The target is cob(I)yrinic acid a,c-diamide adenosyltransferase from Bacillaceae.

Target sequence: MRLYTRTGDEGMTRVKGGKKAKDSVRVEAYGSCDELNCFVGRAVSLLTQTEHLDIRDDLTAIQHEIFDCASDLSNIRESAVFKVKKDRIDKLETLIDTYQKEVRQMNGSVTFPAPAQELVLCASIAKRIERKITTLHKEEQINEIVLAYMNRLSDLLNISAKVVSVRGNAG

Starting nanobody, numbered sequentially along the chain: EVQLVESGGGLVQAGGSLRLFCAASGFTFSDYWMAWLRQAPGKRREWVALIYPDGEKNYADSVKDRFTISRDNAKNTVSLQMNSLKPEDTAIYFCARKEPLSPLLWGQGTQVTVSS

Predicted starting complex, target first:
């Protein structure tokens, strides 16, 4: 089986319900989700310490949810049934608040270890995707929950980097 | 109502052994990885051990080869066998459940005191 196909050679790509130009705002939005997942995977691979495994578990689940976000963004069907629901936003908010409390209760020097650096980068990528989704939303219908999800995801990634940094001091 | 109830704590001399138990209720126990954490006076909460649904385990370096985590999915219990105890192991020990993308749920804890 060849690694490549030729379906993209004409500047087109497949979306749910048809084909779109590869440079369209919609393709840019969901295509960037693949990039984010790769960088989240790098952060996951660096979180090997016992005290970071809860965050690694969260990030692994986030990779599946980013995939669902991309799936919903690629869906242009009139009768679309979307995967990403409001309860996922509520879960992110609760987790963010919990980690914020943990960070506020910790004093001392803050390091910036490699997994924390990767998580800050991931947060920046999530913010860029949010801007692309905002642009898309001005022109086309979307699952608006995905926009909120990316906004909260960037916050979660940033606070997770801080948690990793403060827990890592204990060595 | 989700509950985690720790037991088995107490006073033990250095070099001794103790077995902690955690009884879980109110959720499908076999779906979740479970953990033990501890908090000594004046110190941060510390991860001790965790066990995945399939039985795979992970330990903090400070307790590796001395502590053994295990689970009984039929009885909805997690246990922590603690051998070769040191005064540094003195802490309140907490059983915890982790659901992905949810805050850690943990019980009230059980006191372990290791005298020198």
């Amino acid at each position: 089986m060849r690694l490549y196909t030729r379906t993209g050679d004409e500047g087109m790509t497949r979306v749910k319900g048809g084909k779109k130009a590869k440079d369209s705002v919609r393709v840019e939005a969901y295509g960037s989700c693949d990039e984010l997942n790769c960088f989240v995977g790098r952060a996951v691979s660096l979180l090997t310490q016992t005290e970071h495994l809860d965050i690694r578990d969260d990030l692994t689940a986030i990779q599946h949810e980013i995939f669902d976000c991309a799936s919903d963004l690629s869906n242009i069907r009139e009768s679309a049934v979307f995967k990403v629901k409001k309860d996922r936003i509520d879960k992110l908010e609760t987790l963010i608040d919990t980690y914020q409390k943990e960070v506020r209760q910790m004093n001392g020097s803050v390091t910036f270890p490699a997994p924390a650096q990767e998580l800050v980068l991931c947060a920046s990528i999530a913010k860029r995707i949010e801007r692309k989704i905002t642009t898309l939303h001005k022109e086309e219908q979307i699952n608006e929950i995905v926009l909120a999800y990316m906004n909260r995801l960037s916050d979660l990634l940033n606070i997770s980097a801080k948690v990793v940094s403060v827990r890592g001091n204990a060595g | 109502e989700v509950q985690l109830v720790e037991s088995g704590g107490g006073l033990v001399q250095a070099g001794g052994s103790l077995r902690l138990f955690c009884a879980a209720s109110g959720f499908t126990f076999s779906d979740y990885w479970m953990a033990w954490l501890r908090q000594a006076p004046g110190k941060r909460r510390e991860w001790v051990a965790l066990i995945y649904p399939d039985g795979e385990k992970n330990y903090a370096d400070s307790v590796k080869d001395r502590f053994t985590i295990s689970r009984d999915n039929a009885k909805n219990t997690v246990s922590l066998q603690m051998n070769s105890l040191k005064p540094e192991d003195t802490a309140i020990y907490f059983c915890a459940r982790k659901e992905p993308l949810s805050p850690l749920l943990w019980g009230q804890g059980t006191q372990v005191t290791v005298s020198s």

All structures and outcomes here are computed predictions, with no laboratory measurement behind them.

## Pro103Leu

Binder Pro103, in CDR3, rests against the target's helical Thr94 and Thr98. Pro103Leu is predicted to hurt binding badly. The variant has no reliable pose, so its contacts are unknown, but the site may need proline's compact, rigid ring.

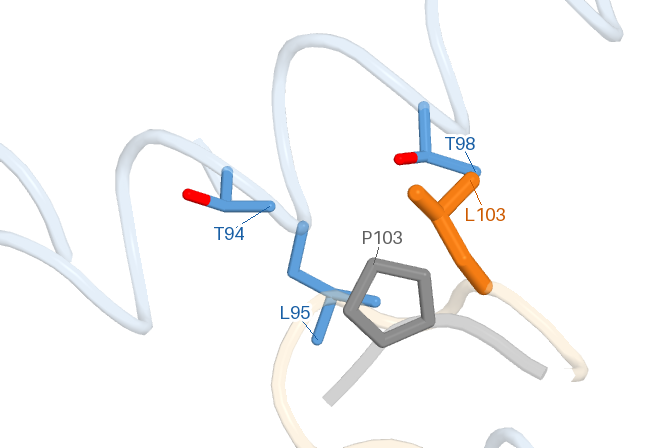
Pro103Leu overlaid on the earlier pose near target Thr94, Leu95 and Thr98, with the old side chain gray, the new one orange and target residues blue. Only one of the repeated predictions is pictured each time, with dashes for its possible hydrogen bonds; the text follows the consensus of the predictions, so the two can differ.

## Asn58Phe with Leu101Phe

In CDR2, binder Asn58 hydrogen-bonds to target Thr50 and touches Leu53. In CDR3, Leu101 lies against target Asp58, Ala61, Ile62 and Glu65, its backbone hydrogen-bonded to Asp58. The variant with phenylalanine at both positions seems, in the model, to bind far less strongly than the working design. Its placement is uncertain, and either ring could be responsible.

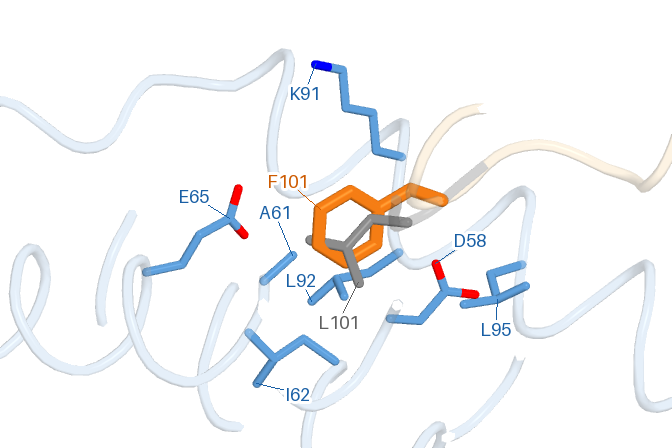
Leu101Phe near target Asp58, Ala61, Ile62 and Glu65.

## Leu101Phe

Here only binder Leu101 changes, at its seat by target Ala61 and Ile62. Introduced into the working design, Leu101Phe produces a large predicted loss in binding. No dependable pose emerges, so this mutation suffices to upset the complex. A flat ring probably fits poorly where a branched chain sat.

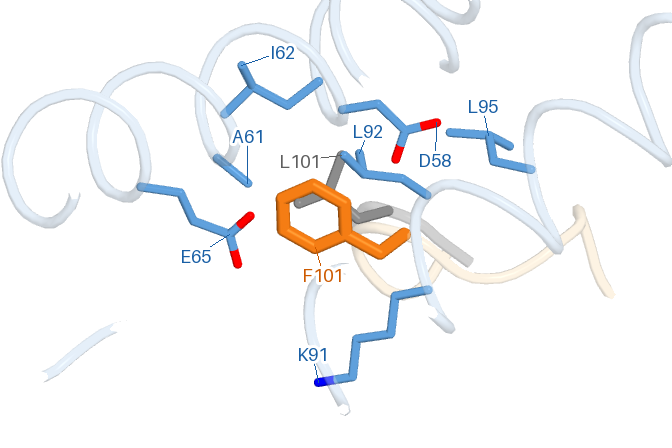
Leu101Phe beside target Ala61, Ile62 and Leu95.

## Leu101Ser

Leu101Ser puts a small, polar residue in place of the binder leucine that covers target Ala61 and Ile62. Computed for this variant: much weaker binding. The complex is unresolved, plausibly because serine leaves that nonpolar surface uncovered.

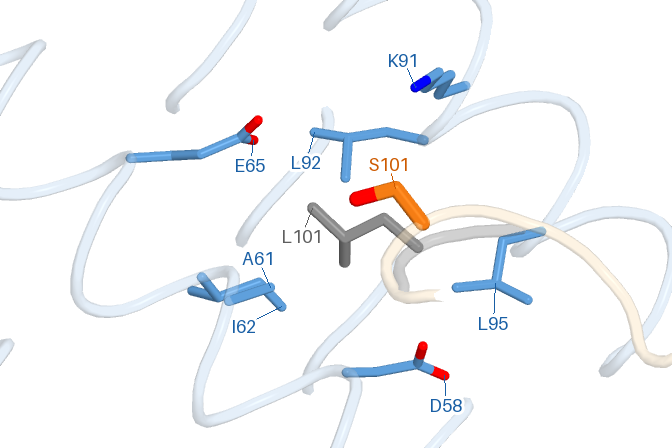
Leu101Ser overlaid on the earlier pose near target Asp58, Ala61 and Ile62.

## Leu101Arg with Pro103Leu

The change is Leu101Arg with Pro103Leu, replacing the binder residues that meet target Ile62 and Thr98, respectively. The predicted hold on the target is far looser, with no trustworthy pose. Pro103Leu already does this alone, so arginine's own effect cannot be judged.

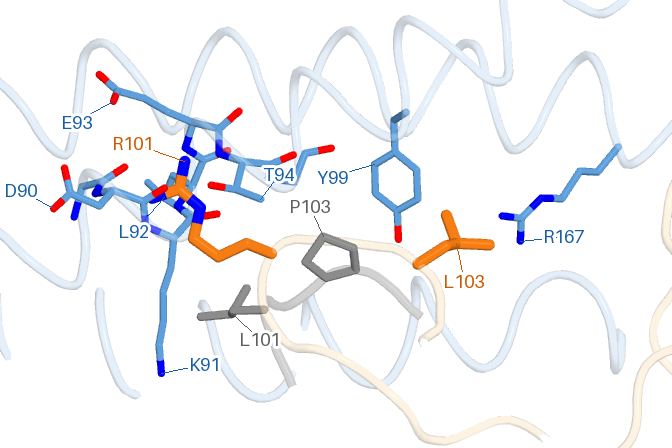
Leu101Arg and Pro103Leu overlaid on the earlier pose near target Lys91, Thr94 and Leu95.

## Asp54Asn with Asn58His

Binder Asp54, in CDR2, has no lasting target contact, while Asn58 meets target Thr50 and Leu53. The model suggests that Asp54Asn with Asn58His leaves affinity higher than before, and both mutations enter the working design.

Asn54 still makes no stable contact, and His58 keeps Leu53 but gives up the hydrogen bond. Binder Tyr52 gains packing against target Asp57, while Trp47 loses it against target Thr50. Shedding a negative charge may suit this acidic site, but neither mutation can be credited separately.

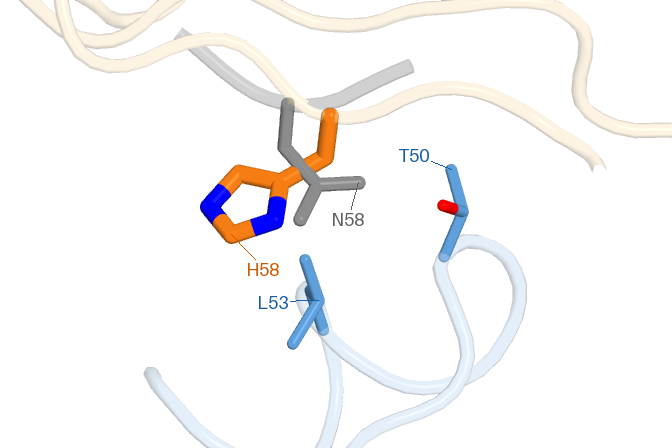
Asn58His near target Thr50 and Leu53.

## Pro103Ile

Consider Pro103Ile, which replaces the binder ring lying on target Thr94 and Thr98. It is expected to harm binding severely. As with leucine, the model cannot place the nanobody with confidence, suggesting that hydrophobic bulk is no substitute for proline's shape.

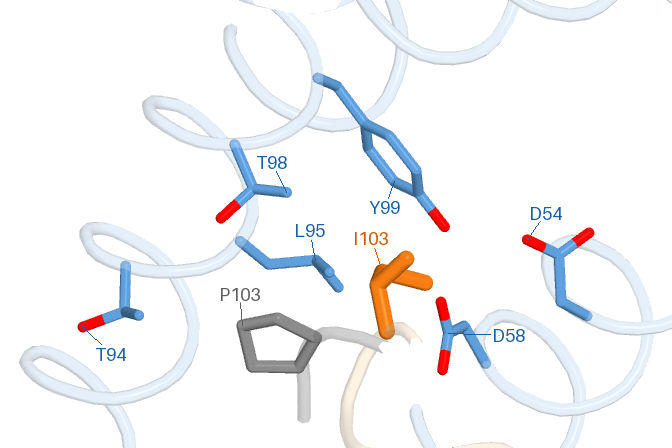
Pro103Ile overlaid on the earlier pose near target Thr94, Leu95 and Thr98.

## Glu99Ala

Binder Glu99, in CDR3, only grazes target Asp58. It seems that the Glu99Ala variant binds more strongly in the model, and it becomes the working design.

Ala99 is just as peripheral, though framework Arg44 gains contact with target Arg167. The likely benefit is less repulsion from the target's Asp54, Asp57 and Asp58, since charges interact without touching.

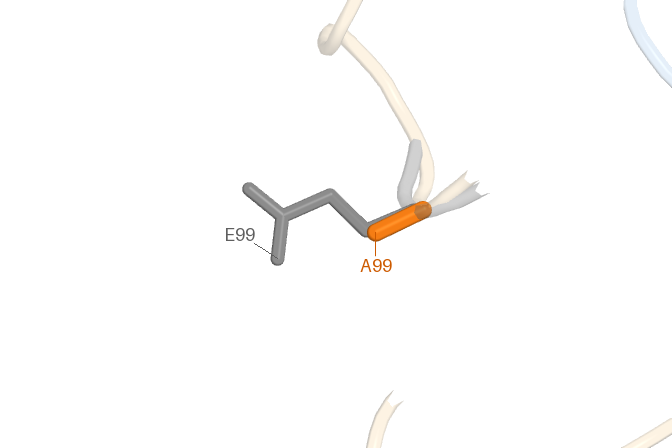
Glu99Ala, with no target residue close enough to be drawn.

## Leu101Tyr

Binder Leu101 now packs against target Asp58, Ala61, Ile62 and Leu95. Introduced into this design, Leu101Tyr produces a steep drop in predicted binding.

Tyr101 keeps the backbone bond to Asp58, hydrogen-bonds to target Glu65 and reaches Lys91, but no longer packs on Asp58 or Leu95. Binder Arg44 trades target Arg167 for a backbone bond to Val166. New hydrogen bonds apparently cannot repay the loss of leucine's fit.

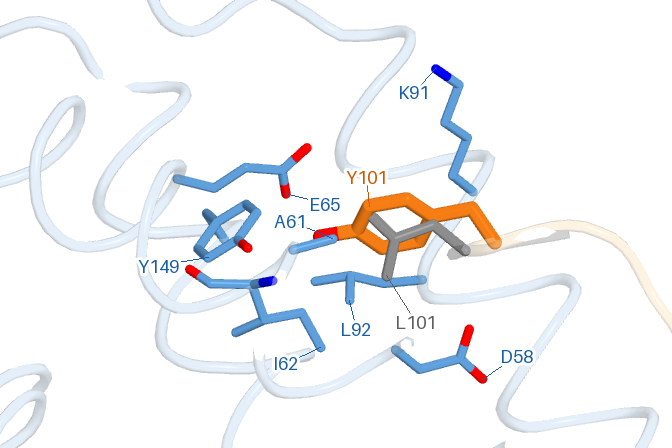
Leu101Tyr among target Asp58, Ala61, Ile62, Glu65 and Lys91.

## Pro103Gly

Pro103Gly removes the binder ring that contacts target Thr94 and Thr98. Computed for this variant: weaker binding, though the loss is smaller than with leucine or isoleucine. Gly103 scarcely reaches either threonine. It probably avoids crowding but sacrifices both packing and loop rigidity.

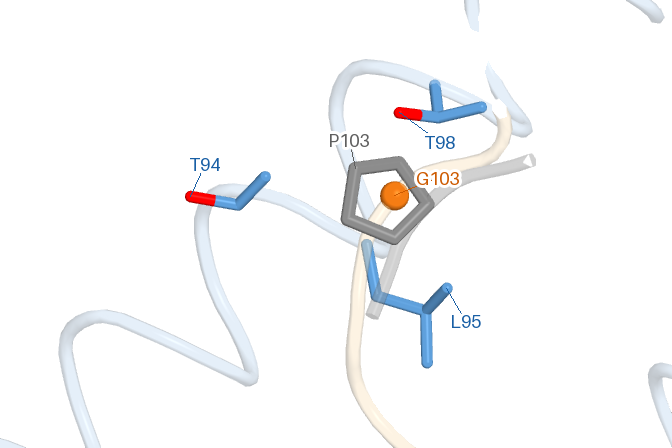
Pro103Gly near target Thr94, Leu95 and Thr98.

## Leu101Thr

The change is Leu101Thr, at the binder position spanning target Asp58, Ala61, Ile62 and Leu95. The modelled grip is much looser.

Thr101 retains only the backbone bond to Asp58, and binder Leu50 slips off target Thr50. Threonine appears too short and polar for this patch, and the backbone bond does not compensate.

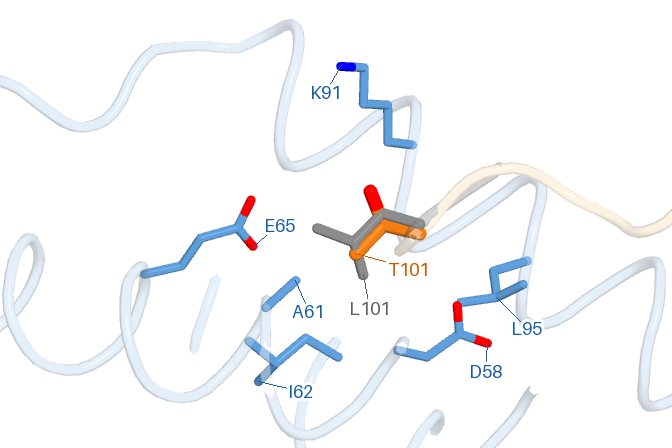
Leu101Thr near target Asp58, Ala61, Ile62 and Leu95.

## Tyr52Leu

Binder Tyr52, in CDR2, hydrogen-bonds to target Arg56 and Asp57 and leans on Asp57. The model suggests that Tyr52Leu leaves affinity far lower than before.

Leu52 makes no lasting contact. Binder Trp33 loses its hydrogen bond to Asp57, packing against it and target Leu53 instead, and Arg44 leaves target Arg167. The charged pair probably needs tyrosine's reach and hydroxyl, and leucine offers neither.

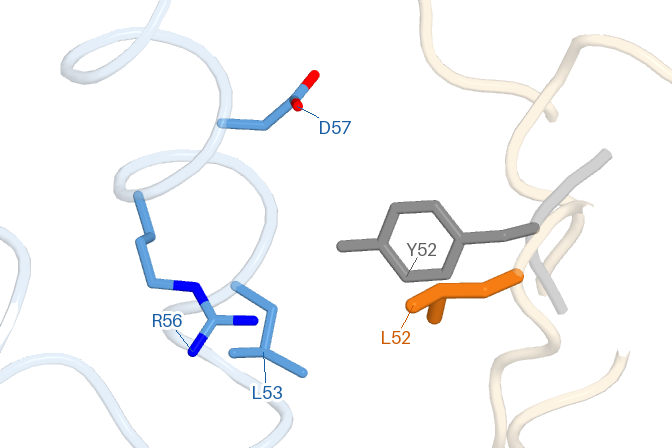
Tyr52Leu near target Leu53, Arg56 and Asp57.

## Tyr52Leu with Tyr59Gly

Next comes Tyr52Leu with Tyr59Gly, replacing the binder tyrosine that bonds to target Arg56 and Asp57 and another whose backbone bonds to target Thr50. The pair is predicted to impair binding greatly.

Gly59 preserves the backbone bond, which needs no side chain. Leu52 again sits idle, and the Trp33 hydrogen bond and the Arg44 contact with target Arg167 again vanish. Tyr52Leu is enough to explain the loss.

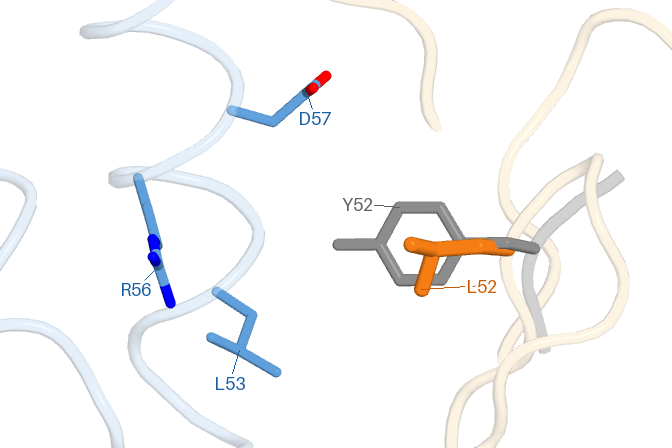
Tyr52Leu in the double variant, near target Leu53, Arg56 and Asp57.

## Pro100His with Leu101Asn

Binder Pro100 brushes target Asp57, Asp58 and Ala61, next to the closely packed Leu101. The variant carrying Pro100His and Leu101Asn appears to bind far less strongly in the prediction. It has no credible pose. A polar residue at 101 is a likely cause, given serine and threonine, but His100 may contribute.

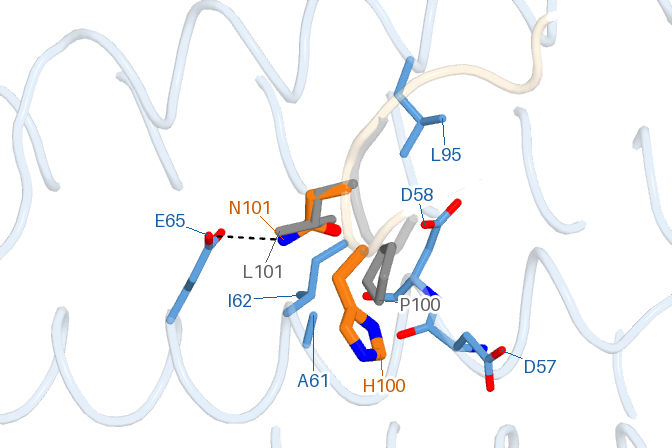
Pro100His and Leu101Asn near target Asp57, Asp58, Ala61 and Ile62.

## Leu50Gly with Leu101Pro

Binder Leu50 contacts target Thr50 and Leu53, while Leu101 bonds to target Asp58 and covers Ala61 and Ile62. Introduced together, Leu50Gly and Leu101Pro produce a large computed loss in binding, and the docking is uncertain. Glycine removes a packing side chain and proline cannot donate a backbone hydrogen bond, so either could be at fault.

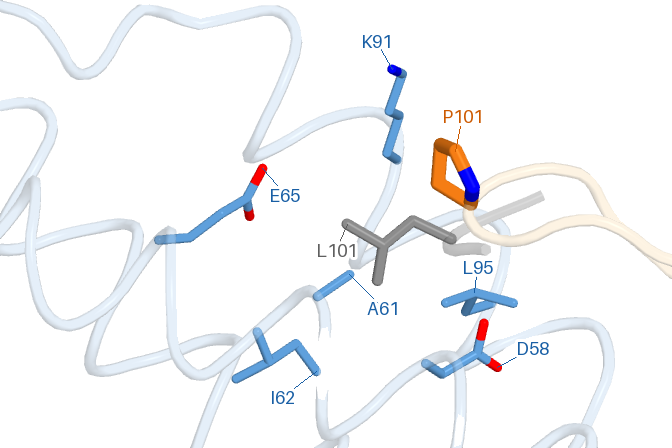
Leu101Pro overlaid on the earlier pose near target Asp58, Ala61 and Ile62.

## Ser102Gly

Binder Ser102 makes only glancing contact with target Asp58 and Leu95. Computed for Ser102Gly: weaker binding.

Gly102 touches them just as lightly, while binder Arg44 shifts from target Arg167 to the backbone of Val166. These contacts do not explain the loss, although glycine may loosen the loop between Leu101 and Pro103.

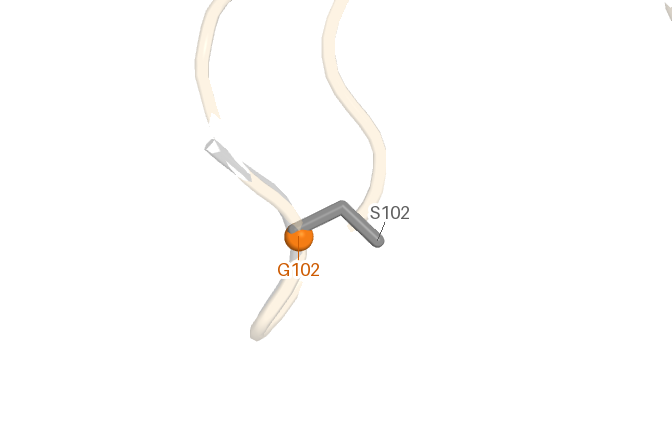
Ser102Gly, with no target residue near enough to be shown.

## Trp33Met

The change is Trp33Met, in CDR1, where the binder's indole packs against target Asp54 and hydrogen-bonds to Asp57. The predicted hold is tighter, and the mutation is kept.

Met33 only skims Asp54 and lacks the hydrogen bond, while binder Arg44 gains one to the backbone of target Val166. The local contacts do not account for the gain. A slimmer, flexible side chain may let its neighbors settle better.

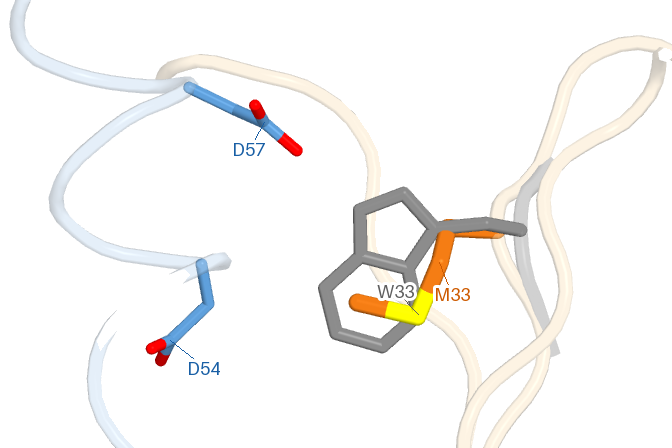
Trp33Met near target Asp54 and Asp57.

## What the target favors

The best design carries Trp33Met, Asp54Asn, Asn58His and Glu99Ala. It has a confidently modelled interface and is predicted to bind far better than the starting nanobody.

Final sequence: EVQLVESGGGLVQAGGSLRLFCAASGFTFSDYMMAWLRQAPGKRREWVALIYPNGEKHYADSVKDRFTISRDNAKNTVSLQMNSLKPEDTAIYFCARKAPLSPLLWGQGTQVTVSS

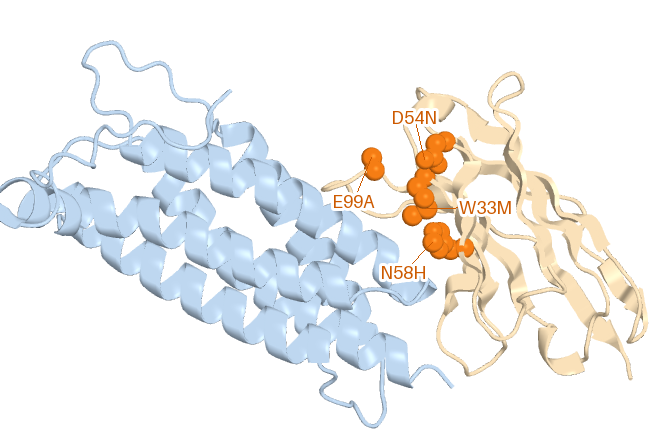
The final complex, with the target pale blue, the binder pale orange and side chains that differ from the start as orange spheres.

The predictions favor three binder residues above all. Leu101 supplies a medium-sized, branched nonpolar chain for target Ala61 and Ile62, along with a backbone bond to Asp58. Pro103 sets a compact ring against target Thr94 and Thr98. Tyr52 offers a long, hydrogen-bonding side chain to target Arg56 and Asp57.

Around them, binder Lys98 forms a salt bridge with target Asp58, and Pro100 rests on Asp57. Binder Trp47, Leu50, His58 and the backbone of Tyr59 cover the target stretch from Thr50 to Asp54, while Arg44 reaches target Met106 and Val166. None of these supporting residues is tested alone.

The predictions also favor methionine over tryptophan at binder position 33, and less negative charge near the target's aspartates, most clearly at position 99. They argue against aromatic or small polar residues at 101, larger aliphatic chains at 103, leucine at 52, and glycine at 102 or 103.